A nanobody series against a staphylococcal NUDIX protein

The starting design was a 119-residue nanobody (VHH) set against a NUDIX domain-containing protein from Staphylococcus, with its CDR3 loop supplying much of the interface. Every structure here was computed, and every verdict on binding is a prediction from the modelled interface, not a measurement.

Target sequence: MQKTNLIPIFDRNFKNILMCKRINPPFKNMYNLIGGKVEESESLKSSVYREMLEEISLTCDDVILHPIMDITYYQDKQQIYVYSGILNKNYIPPANYEQSLYWIDLQSNFNDLDIFAGNGNLYHILKQSSYILKGV

Starting nanobody: EVQLVESGGGVVQPGGSLRLSCAASGFTFSNPRMSWVRQAPGKGPEWVSSVNHRGSNTDYADSVKGRFTISRDNSKNTLYLQMNSLRPEDTALYYCAKYNGFINDWTRSSQGTLVTVSS

Predicted structure:
């Protein structure tokens, strides 16, 4: 099983979700959550903070990440761990930032498979994340 | 388990045509974006074409635009690549690939189908 993480990060008002825009084919202009592979020698918790630092330059001082759910795709031999948090400060990605990061309105149609990653699961991941985060 | 089985490759002269097929099983074929990827001997993989889940939106590498047509038949769980006006530089092992949902990754078969374009 390949272990990967996904890291939904909400703004303070739960109006927007931070997403990465794909800039190259075959998924040009498609939006995904930040995340990446869990390295062999690291825990799940350390992996999500490492990916957050590498991809968006934020630390545990900016966002506290909570475990939300895990998803197993047996057909792709992949296991996905979802950790989510709320950004405690204003964050504006720089104009020339290497990752094309955008705040996406939570009222967007996340079931649009031409725009959003997840093969239809993104909406449910975001709903579960917001539910858990509002209870902490 | 995802299975993708390519067929339709062969040897053809420059200017000829081939139609590749990819039979899919082990997943809901109508959900993911599908692609063709090729690999020439001694080179890395090259993306060729993609089609969305409905078959309504296609995209092509510049090197094949106007010559190749991707399509899918969701009722038959089959992906197609119509290749026209073939050139020697199209010689490669062709794979179909399934988008894995998150983390911009692909599942492809280990076999592929060989296309050889030579005079």
């Amino acid at each position: 099983m390949q272990k990967t993480n996904l890291i939904p990060i909400f703004d303070r008002n739960f109006k927007n979700i931070l997403m990465c825009k794909r800039i190259n084919p075959p998924f040009k202009n498609m939006y995904n959550l930040i995340g990446g592979k869990v390295e062999e020698s690291e825990s799940l918790k350390s992996s999500v903070y490492r990916e957050m630092l590498e991809e968006i330059s934020l630390t545990c001082d900016d966002v506290i990440l909570h475990p939300i759910m895990d998803i197993t795709y047996y057909q792709d031999k992949q296991q996905i761990y979802v950790y989510s948090g709320i950004l405690n400060k204003n964050y504006i990605p720089p104009a020339n930032y290497e990752q094309s990061l955008y705040w996406i309105d939570l009222q967007s149609n996340f079931n649009d498979l031409d725009i959003f990653a997840g093969n239809g699961n993104l909406y449910h991941i975001l709903k579960q994340s917001s539910y858990i985060l509002k209870g902490v | 388990e995802v299975q993708l089985v390519e067929s339709g490759g062969g040897v053809v002269q420059p200017g000829g045509s081939l139609r590749l097929s990819c039979a899919a099983s082990g997943f809901t074929f109508s959900n993911p974006r599908m692609s063709w990827v090729r690999q020439a001997p001694g080179k890395g993989p090259e993306w060729v074409s993609s089609v969305n889940h409905r078959g309504s939106n296609t995209d092509y590498a510049d090197s094949v635009k106007g010559r190749f047509t991707i399509s899918r038949d969701n009722s038959k769980n089959t992906l197609y690549l119509q290749m026209n006006s073939l050139r020697p530089e199209d010689t490669a092992l062709y794979y179909c690939a399934k988008y894995n949902g998150f983390i911009n990754d692909w599942t492809r078969s280990s076999q592929g189908t060989l296309v050889t374009v030579s005079s």

Residues are numbered sequentially along each chain, not by an antibody scheme. In CDR3, Phe102 sat among target Leu6, Ile80, Ala117, Gly118, Leu122 and Ile125, and Gly101 made a backbone-to-backbone hydrogen bond with target Gly118. The binder's Arg33, Trp47, Tyr99 and Trp106 gathered around the target loop holding Pro25, Pro26 and Phe27. Target Asp76 formed a salt bridge with binder Lys98 and a hydrogen bond with binder Thr107, while CDR2 lay along target Leu113 and Asp114. Each step changed the best design so far, called the parent, and was compared with it.

Step 1 was R33Y, at a CDR1 arginine that rested against target Phe27. The variant ranked about level with the parent and was not kept. The tyrosine touched target Phe27 and Met30 and hydrogen-bonded to the backbone of Leu113, but these added contacts brought no predicted advantage.

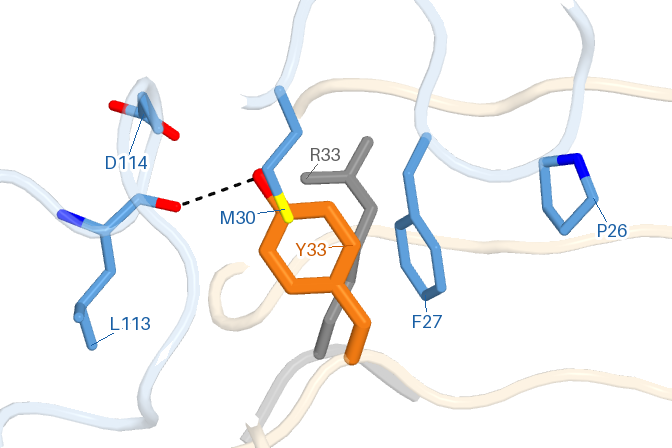
R33Y, with the old side chain in gray, the new one in orange, and target Pro26, Phe27, Met30, Leu113 and Asp114 in blue. The close-ups each come from a single predicted structure, whose polar contacts are dashed; a bond that most other predictions lack is treated as absent in the text.

Step 2, T107E, replaced the threonine that hydrogen-bonded to target Asp76. Predicted affinity hardly moved, and the parent stayed. The glutamate found no lasting partner. Binder Asn100 and Ile103 lost touch with target Asp76 and Gly35 respectively, while binder Asn104 gained a hydrogen bond to target Arg22. Either these shifts offset one another or the threonine's bond was worth little.

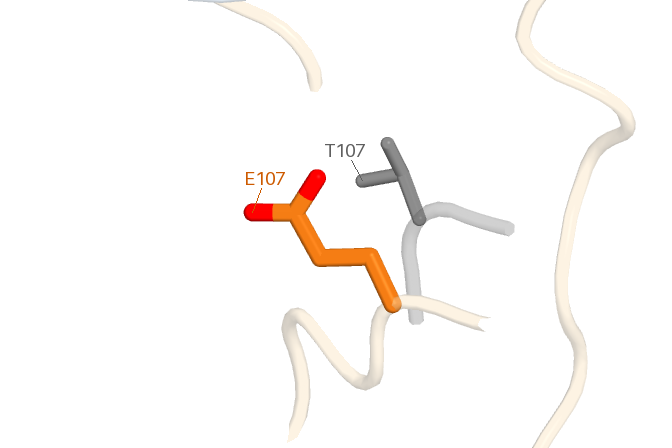
T107E, with the old binder laid onto the new pose and no target residue near enough to draw.

Step 3 was N31I, at a CDR1 asparagine that only grazed target Leu113 and Asn119. It ranked better and became the parent. The isoleucine settled against target Asn119, so a branched, nonpolar side chain probably filled this edge of the interface more snugly, with no amide to strip of water.

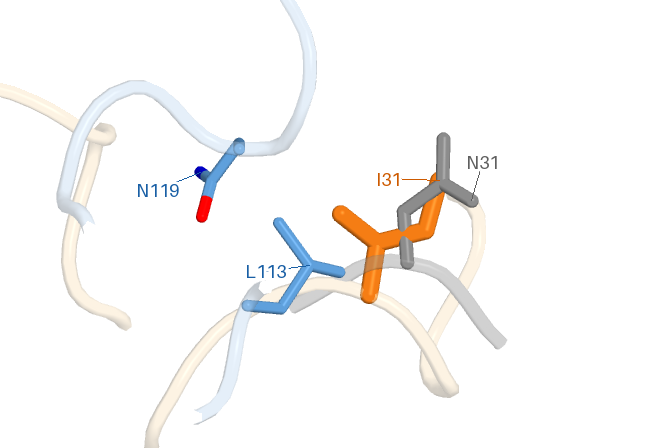
N31I beside target Leu113 and Asn119.

In step 4, F102M changed the CDR3 phenylalanine lodged among target Leu6, Ile80, Gly118 and Ile125. The predicted loss was large, and the change was dropped. The binder could not be placed reliably, leaving no new contacts to read. Methionine is hydrophobic but slender and flexible, which suggests that this pocket favors the breadth and rigidity of a ring.

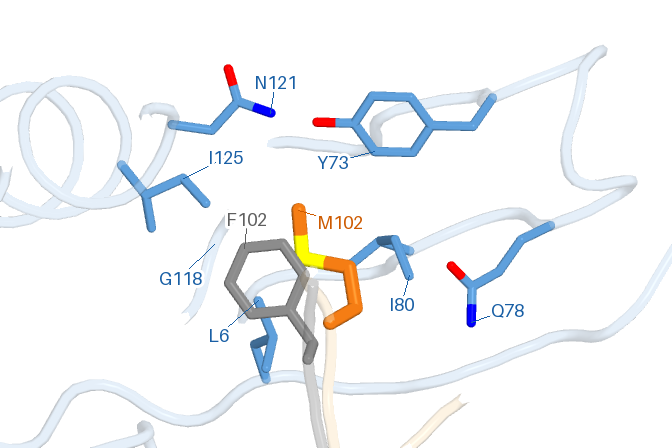
F102M among target Leu6, Tyr73, Ile80, Gly118 and Ile125.

Step 5 was H53Y, at a CDR2 histidine lying against target Leu113 and Asp114. Predicted affinity fell, so histidine stayed. The tyrosine still met target Leu113 but no longer Asp114. The smaller, more polar imidazole may be the better neighbor for that carboxylate.

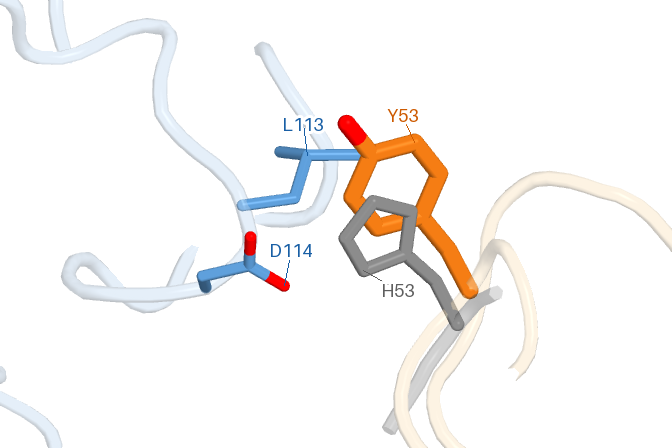
H53Y next to target Leu113 and Asp114.

Step 6, F27Y, added a hydroxyl to the binder's own Phe27, a CDR1 residue that brushed target Gln75. The ranking was essentially unchanged, and the parent stood. The tyrosine made no consistent contact, although binder Phe102 picked up target Asn121. The position seemed too peripheral for a hydroxyl to matter.

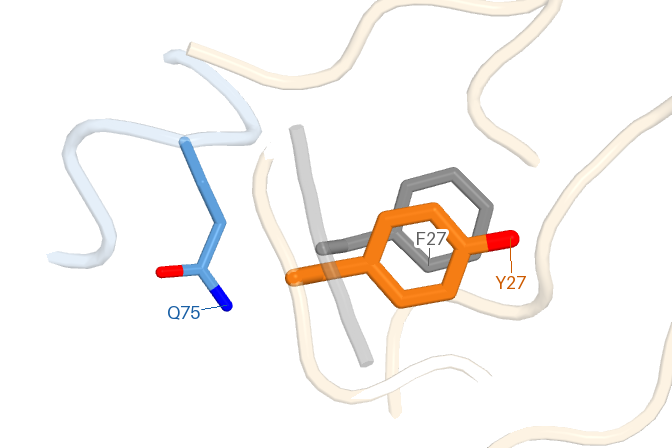
The binder's F27Y near target Gln75.

Step 7, I103G, removed a CDR3 side chain that in this parent only skimmed target Asn32, Leu33, Ile34 and Gly35. There was no clear predicted gain or loss, and isoleucine was retained. Glycine made only faint contact with target Arg22, Phe27 and Asn32. The loosely seated isoleucine had apparently been contributing little.

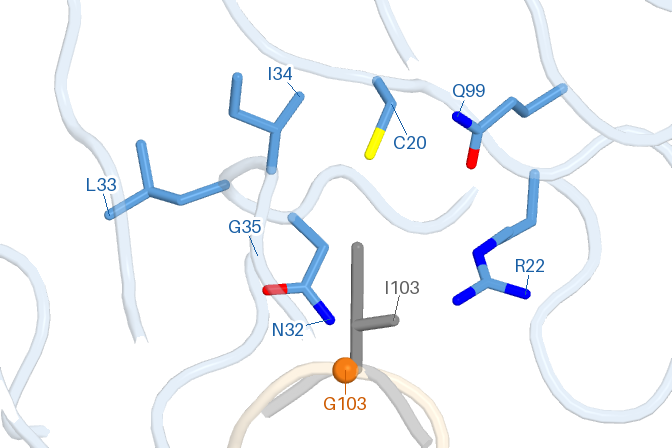
I103G with target Arg22, Asn32, Leu33, Ile34 and Gly35.

Step 8 was F102P, again at the ring held by target Leu6, Ile80, Gly118 and Ile125. It ranked far worse and was set aside. No trustworthy pose emerged. Proline has little reach, lacks a backbone NH and restricts the chain, so it may have both emptied the pocket and distorted CDR3.

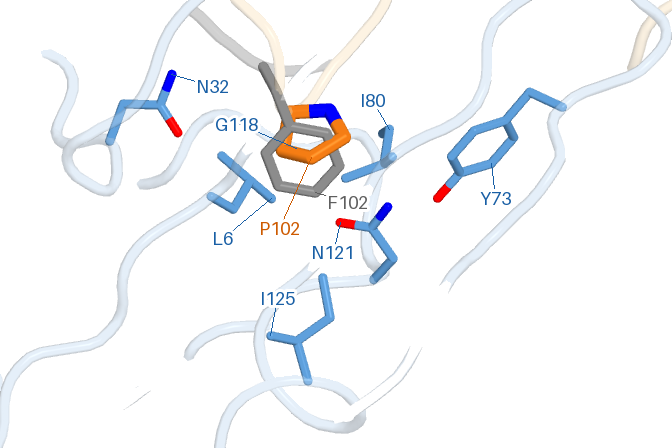
F102P among target Leu6, Asn32, Ile80, Gly118 and Ile125.

In step 9, I103S put a small polar residue where isoleucine lightly touched the target from Asn32 to Gly35. Predicted affinity held about steady, and the parent was kept. The serine hydrogen-bonded to target Gln78, and binder Phe102 gained a backbone hydrogen bond to target Asn32 and contact with Asn121. However, binder Gly101 lost its backbone bond to target Gly118. The loop seemed to trade one set of interactions for another of similar worth.

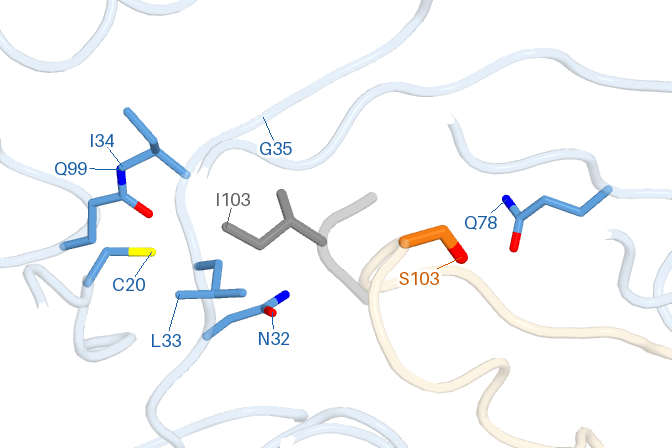
I103S with target Asn32, Leu33, Ile34, Gly35 and Gln78.

Step 10, F102S, put serine in place of the phenylalanine contacting target Leu6, Ile80, Gly118 and Ile125. Predicted affinity fell steeply, and Phe102 remained. The modelled complex was too uncertain to interpret. A short hydroxyl side chain would be expected to leave these nonpolar residues uncovered, consistent with the need for a large ring inferred from methionine and proline.

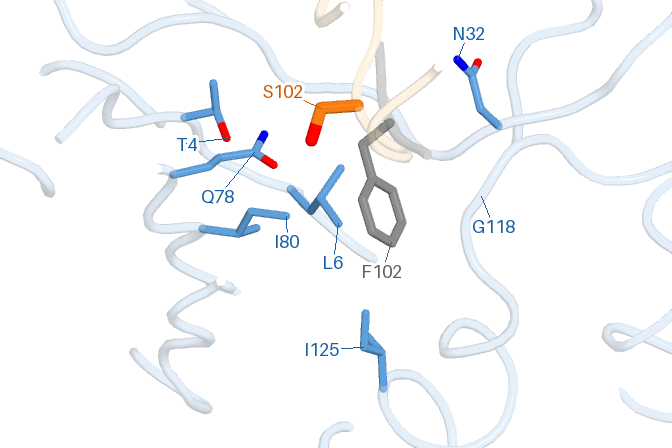
F102S among target Leu6, Gln78, Ile80, Gly118 and Ile125.

Step 11 was R33V. In this parent the arginine lay against target Phe27 and Met30 and hydrogen-bonded to the backbone of Leu113. The change gave a predicted gain and was carried forward alongside N31I. Valine itself scarcely reached target Met30, and binder Tyr99 lost contact with that residue, but binder Ile31 now met target Leu113 and binder Phe102 met target Asn121. Since bulky tyrosine had been neutral here, losing the charge was probably not enough. A smaller side chain may have let the neighboring residues seat better.

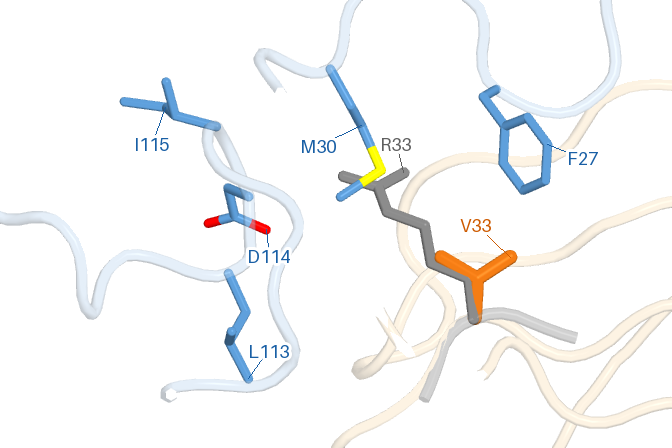
R33V with target Phe27, Met30, Leu113, Asp114 and Ile115.

Step 12, P32L, changed the CDR1 proline between binder Ile31 and Val33, which had only glancing contact with target Asn119. The variant ranked far worse and was discarded. It had no dependable placement on the target, so contacts could not explain the result. Proline may matter mainly because it holds the loop in shape.

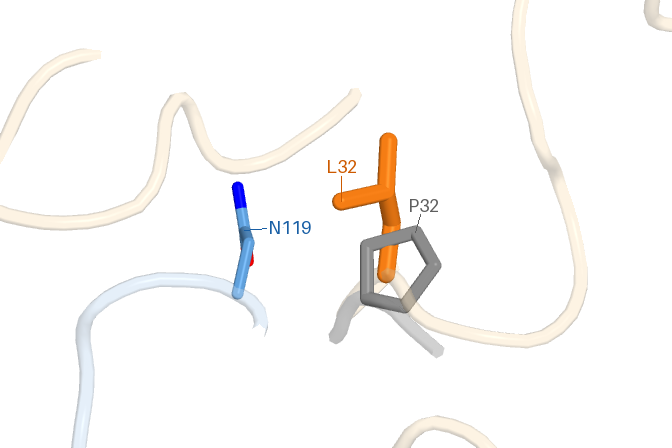
P32L near target Asn119.

Step 13 was Y99D. This CDR3 tyrosine leaned on target Phe27, hydrogen-bonded to Asn32, and bonded through its backbone to Asn119. A large predicted loss followed, and tyrosine stayed. Aspartate kept the contacts with target Phe27 and Asn119 but not the bond to Asn32, and binder Ile31 came away from target Leu113. The short side chain probably could not span the same distance, and partly burying a charge may have added to the cost.

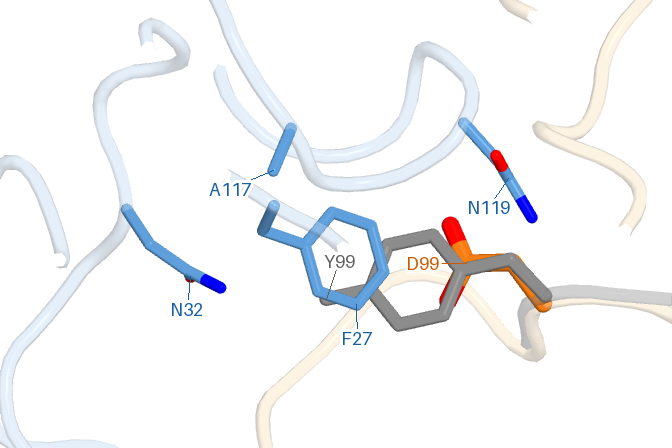
Y99D with target Phe27, Asn32, Ala117 and Asn119.

In step 14, N100K replaced a CDR3 asparagine resting against target Asp76. Predicted affinity rose, and this variant became the parent. The lysine lay along target Asp76 and Gln78, hydrogen-bonded to the backbone of Asp76, and used its own backbone to bond to Asn119. Elsewhere, binder Val2 gained a backbone-to-backbone bond with target Gln75, and binder Asp105 formed a salt bridge with target Lys37. Lysine's reach and positive charge likely suited this spot beside an acidic residue, though its own bond was to the backbone and was not a salt bridge.

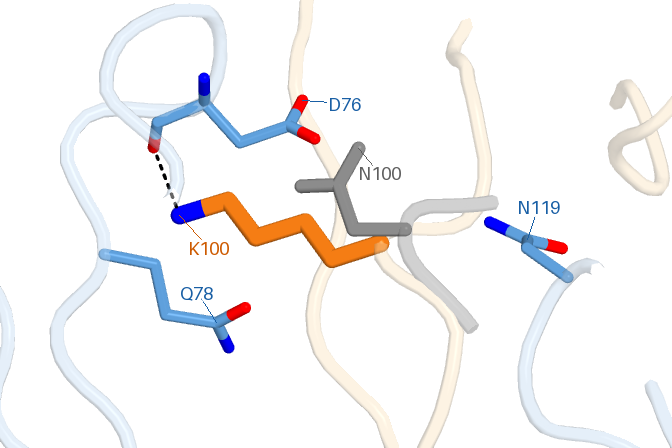
N100K with target Asp76, Gln78 and Asn119.

Step 15, Y99N, returned to the tyrosine that touched target Phe27 and bonded to Asn32 and Asn119. It ranked far worse, leaving the parent in place. Like aspartate, asparagine kept target Phe27 and Asn119 but missed Asn32. The backbone bonds from binder Val2 to target Gln75 and from binder Lys100 to target Asn119 also went, as did binder Ile103's contact with target Gly36. With a neutral residue faring badly too, the missing ring and hydroxyl were a likelier cause than charge.

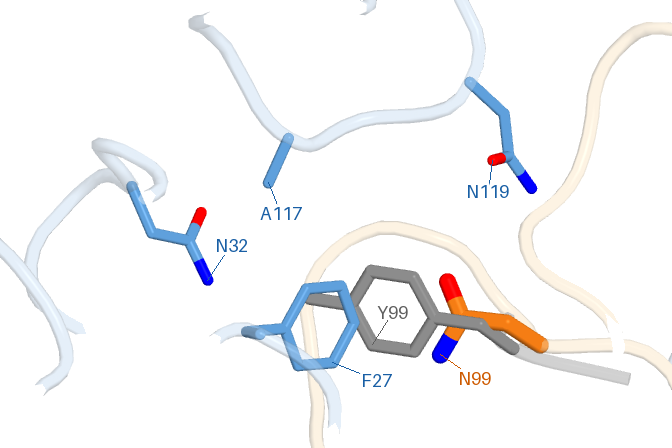
Y99N with target Phe27, Asn32, Ala117 and Asn119.

Step 16 was P32Y, at the proline that just reached target Asn119. Predicted affinity fell sharply, and proline was retained. The tyrosine hydrogen-bonded to target Gln75 and pressed against Asn119, to which binder Ile31 also gained a backbone bond. In exchange, binder Val2 lost its bond to target Gln75, binder Tyr99 its bond to target Asn32, and binder Asp59 its contact with target Pro25. Together with leucine, this suggested that a larger residue without proline's constraint disturbs how the binder sits, whatever it gains locally.

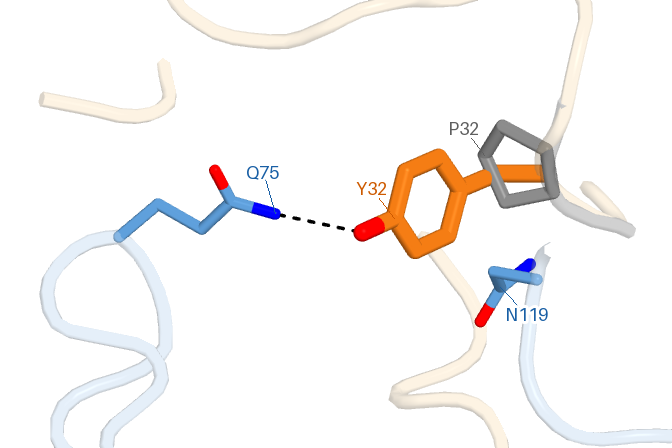
P32Y with target Gln75 and Asn119.

Step 17, D105E, lengthened the CDR3 aspartate that formed a salt bridge with target Lys37. The two designs ranked about the same, and aspartate stayed. Glutamate touched target Gln2 and Lys37 and hydrogen-bonded to Thr4 and Gln78, apparently an even exchange for the salt bridge.

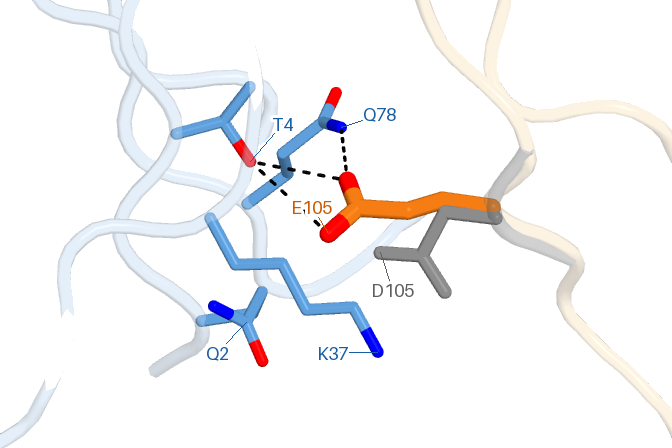
D105E with target Gln2, Thr4, Lys37 and Gln78.

The best design of the series was the one from step 14, carrying N31I, R33V and N100K. It ranked far better than the start, and its interface was predicted with confidence.

Final nanobody: EVQLVESGGGVVQPGGSLRLSCAASGFTFSIPVMSWVRQAPGKGPEWVSSVNHRGSNTDYADSVKGRFTISRDNSKNTLYLQMNSLRPEDTALYYCAKYKGFINDWTRSSQGTLVTVSS

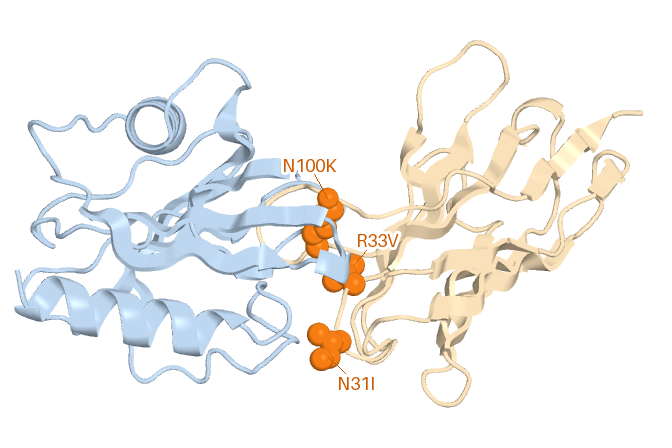
The whole final complex, with the target in pale blue, the binder in pale orange and the side chains that differ from the start as orange spheres.

Against this target, the predictions favor a binder anchored by aromatic residues in CDR3. Binder position 102 calls for phenylalanine in the pocket lined by target Leu6, Ile80, Leu122 and Ile125, and position 99 for a tyrosine that both meets target Phe27 and reaches Asn32. Between them, lysine at 100 is favored beside target Asp76 and Gln78, near the salt bridge made by binder Lys98, while Gly101 pairs with the backbone of target Gly118. In CDR1 the preferred pattern is nonpolar isoleucine at 31, proline at 32 and compact valine at 33. In CDR2, histidine at 53 suits target Leu113 and Asp114. Binder Trp47 and Trp106 cover the target's Pro25 to Phe27 loop, and binder Asn52 and Arg54 engage target Asp114, though these, like Lys98 and Gly101, were never varied.

Binder positions 27, 103, 105 and 107 tolerated the changes tried without a predicted gain. The predictions argue against flexible or small residues at 102, short polar ones at 99, tyrosine at 53 and bulky replacements for Pro32. They also caution against judging a change by its own contacts, since Tyr32 touched more of the target and ranked far worse, while Val33 touched less and ranked better.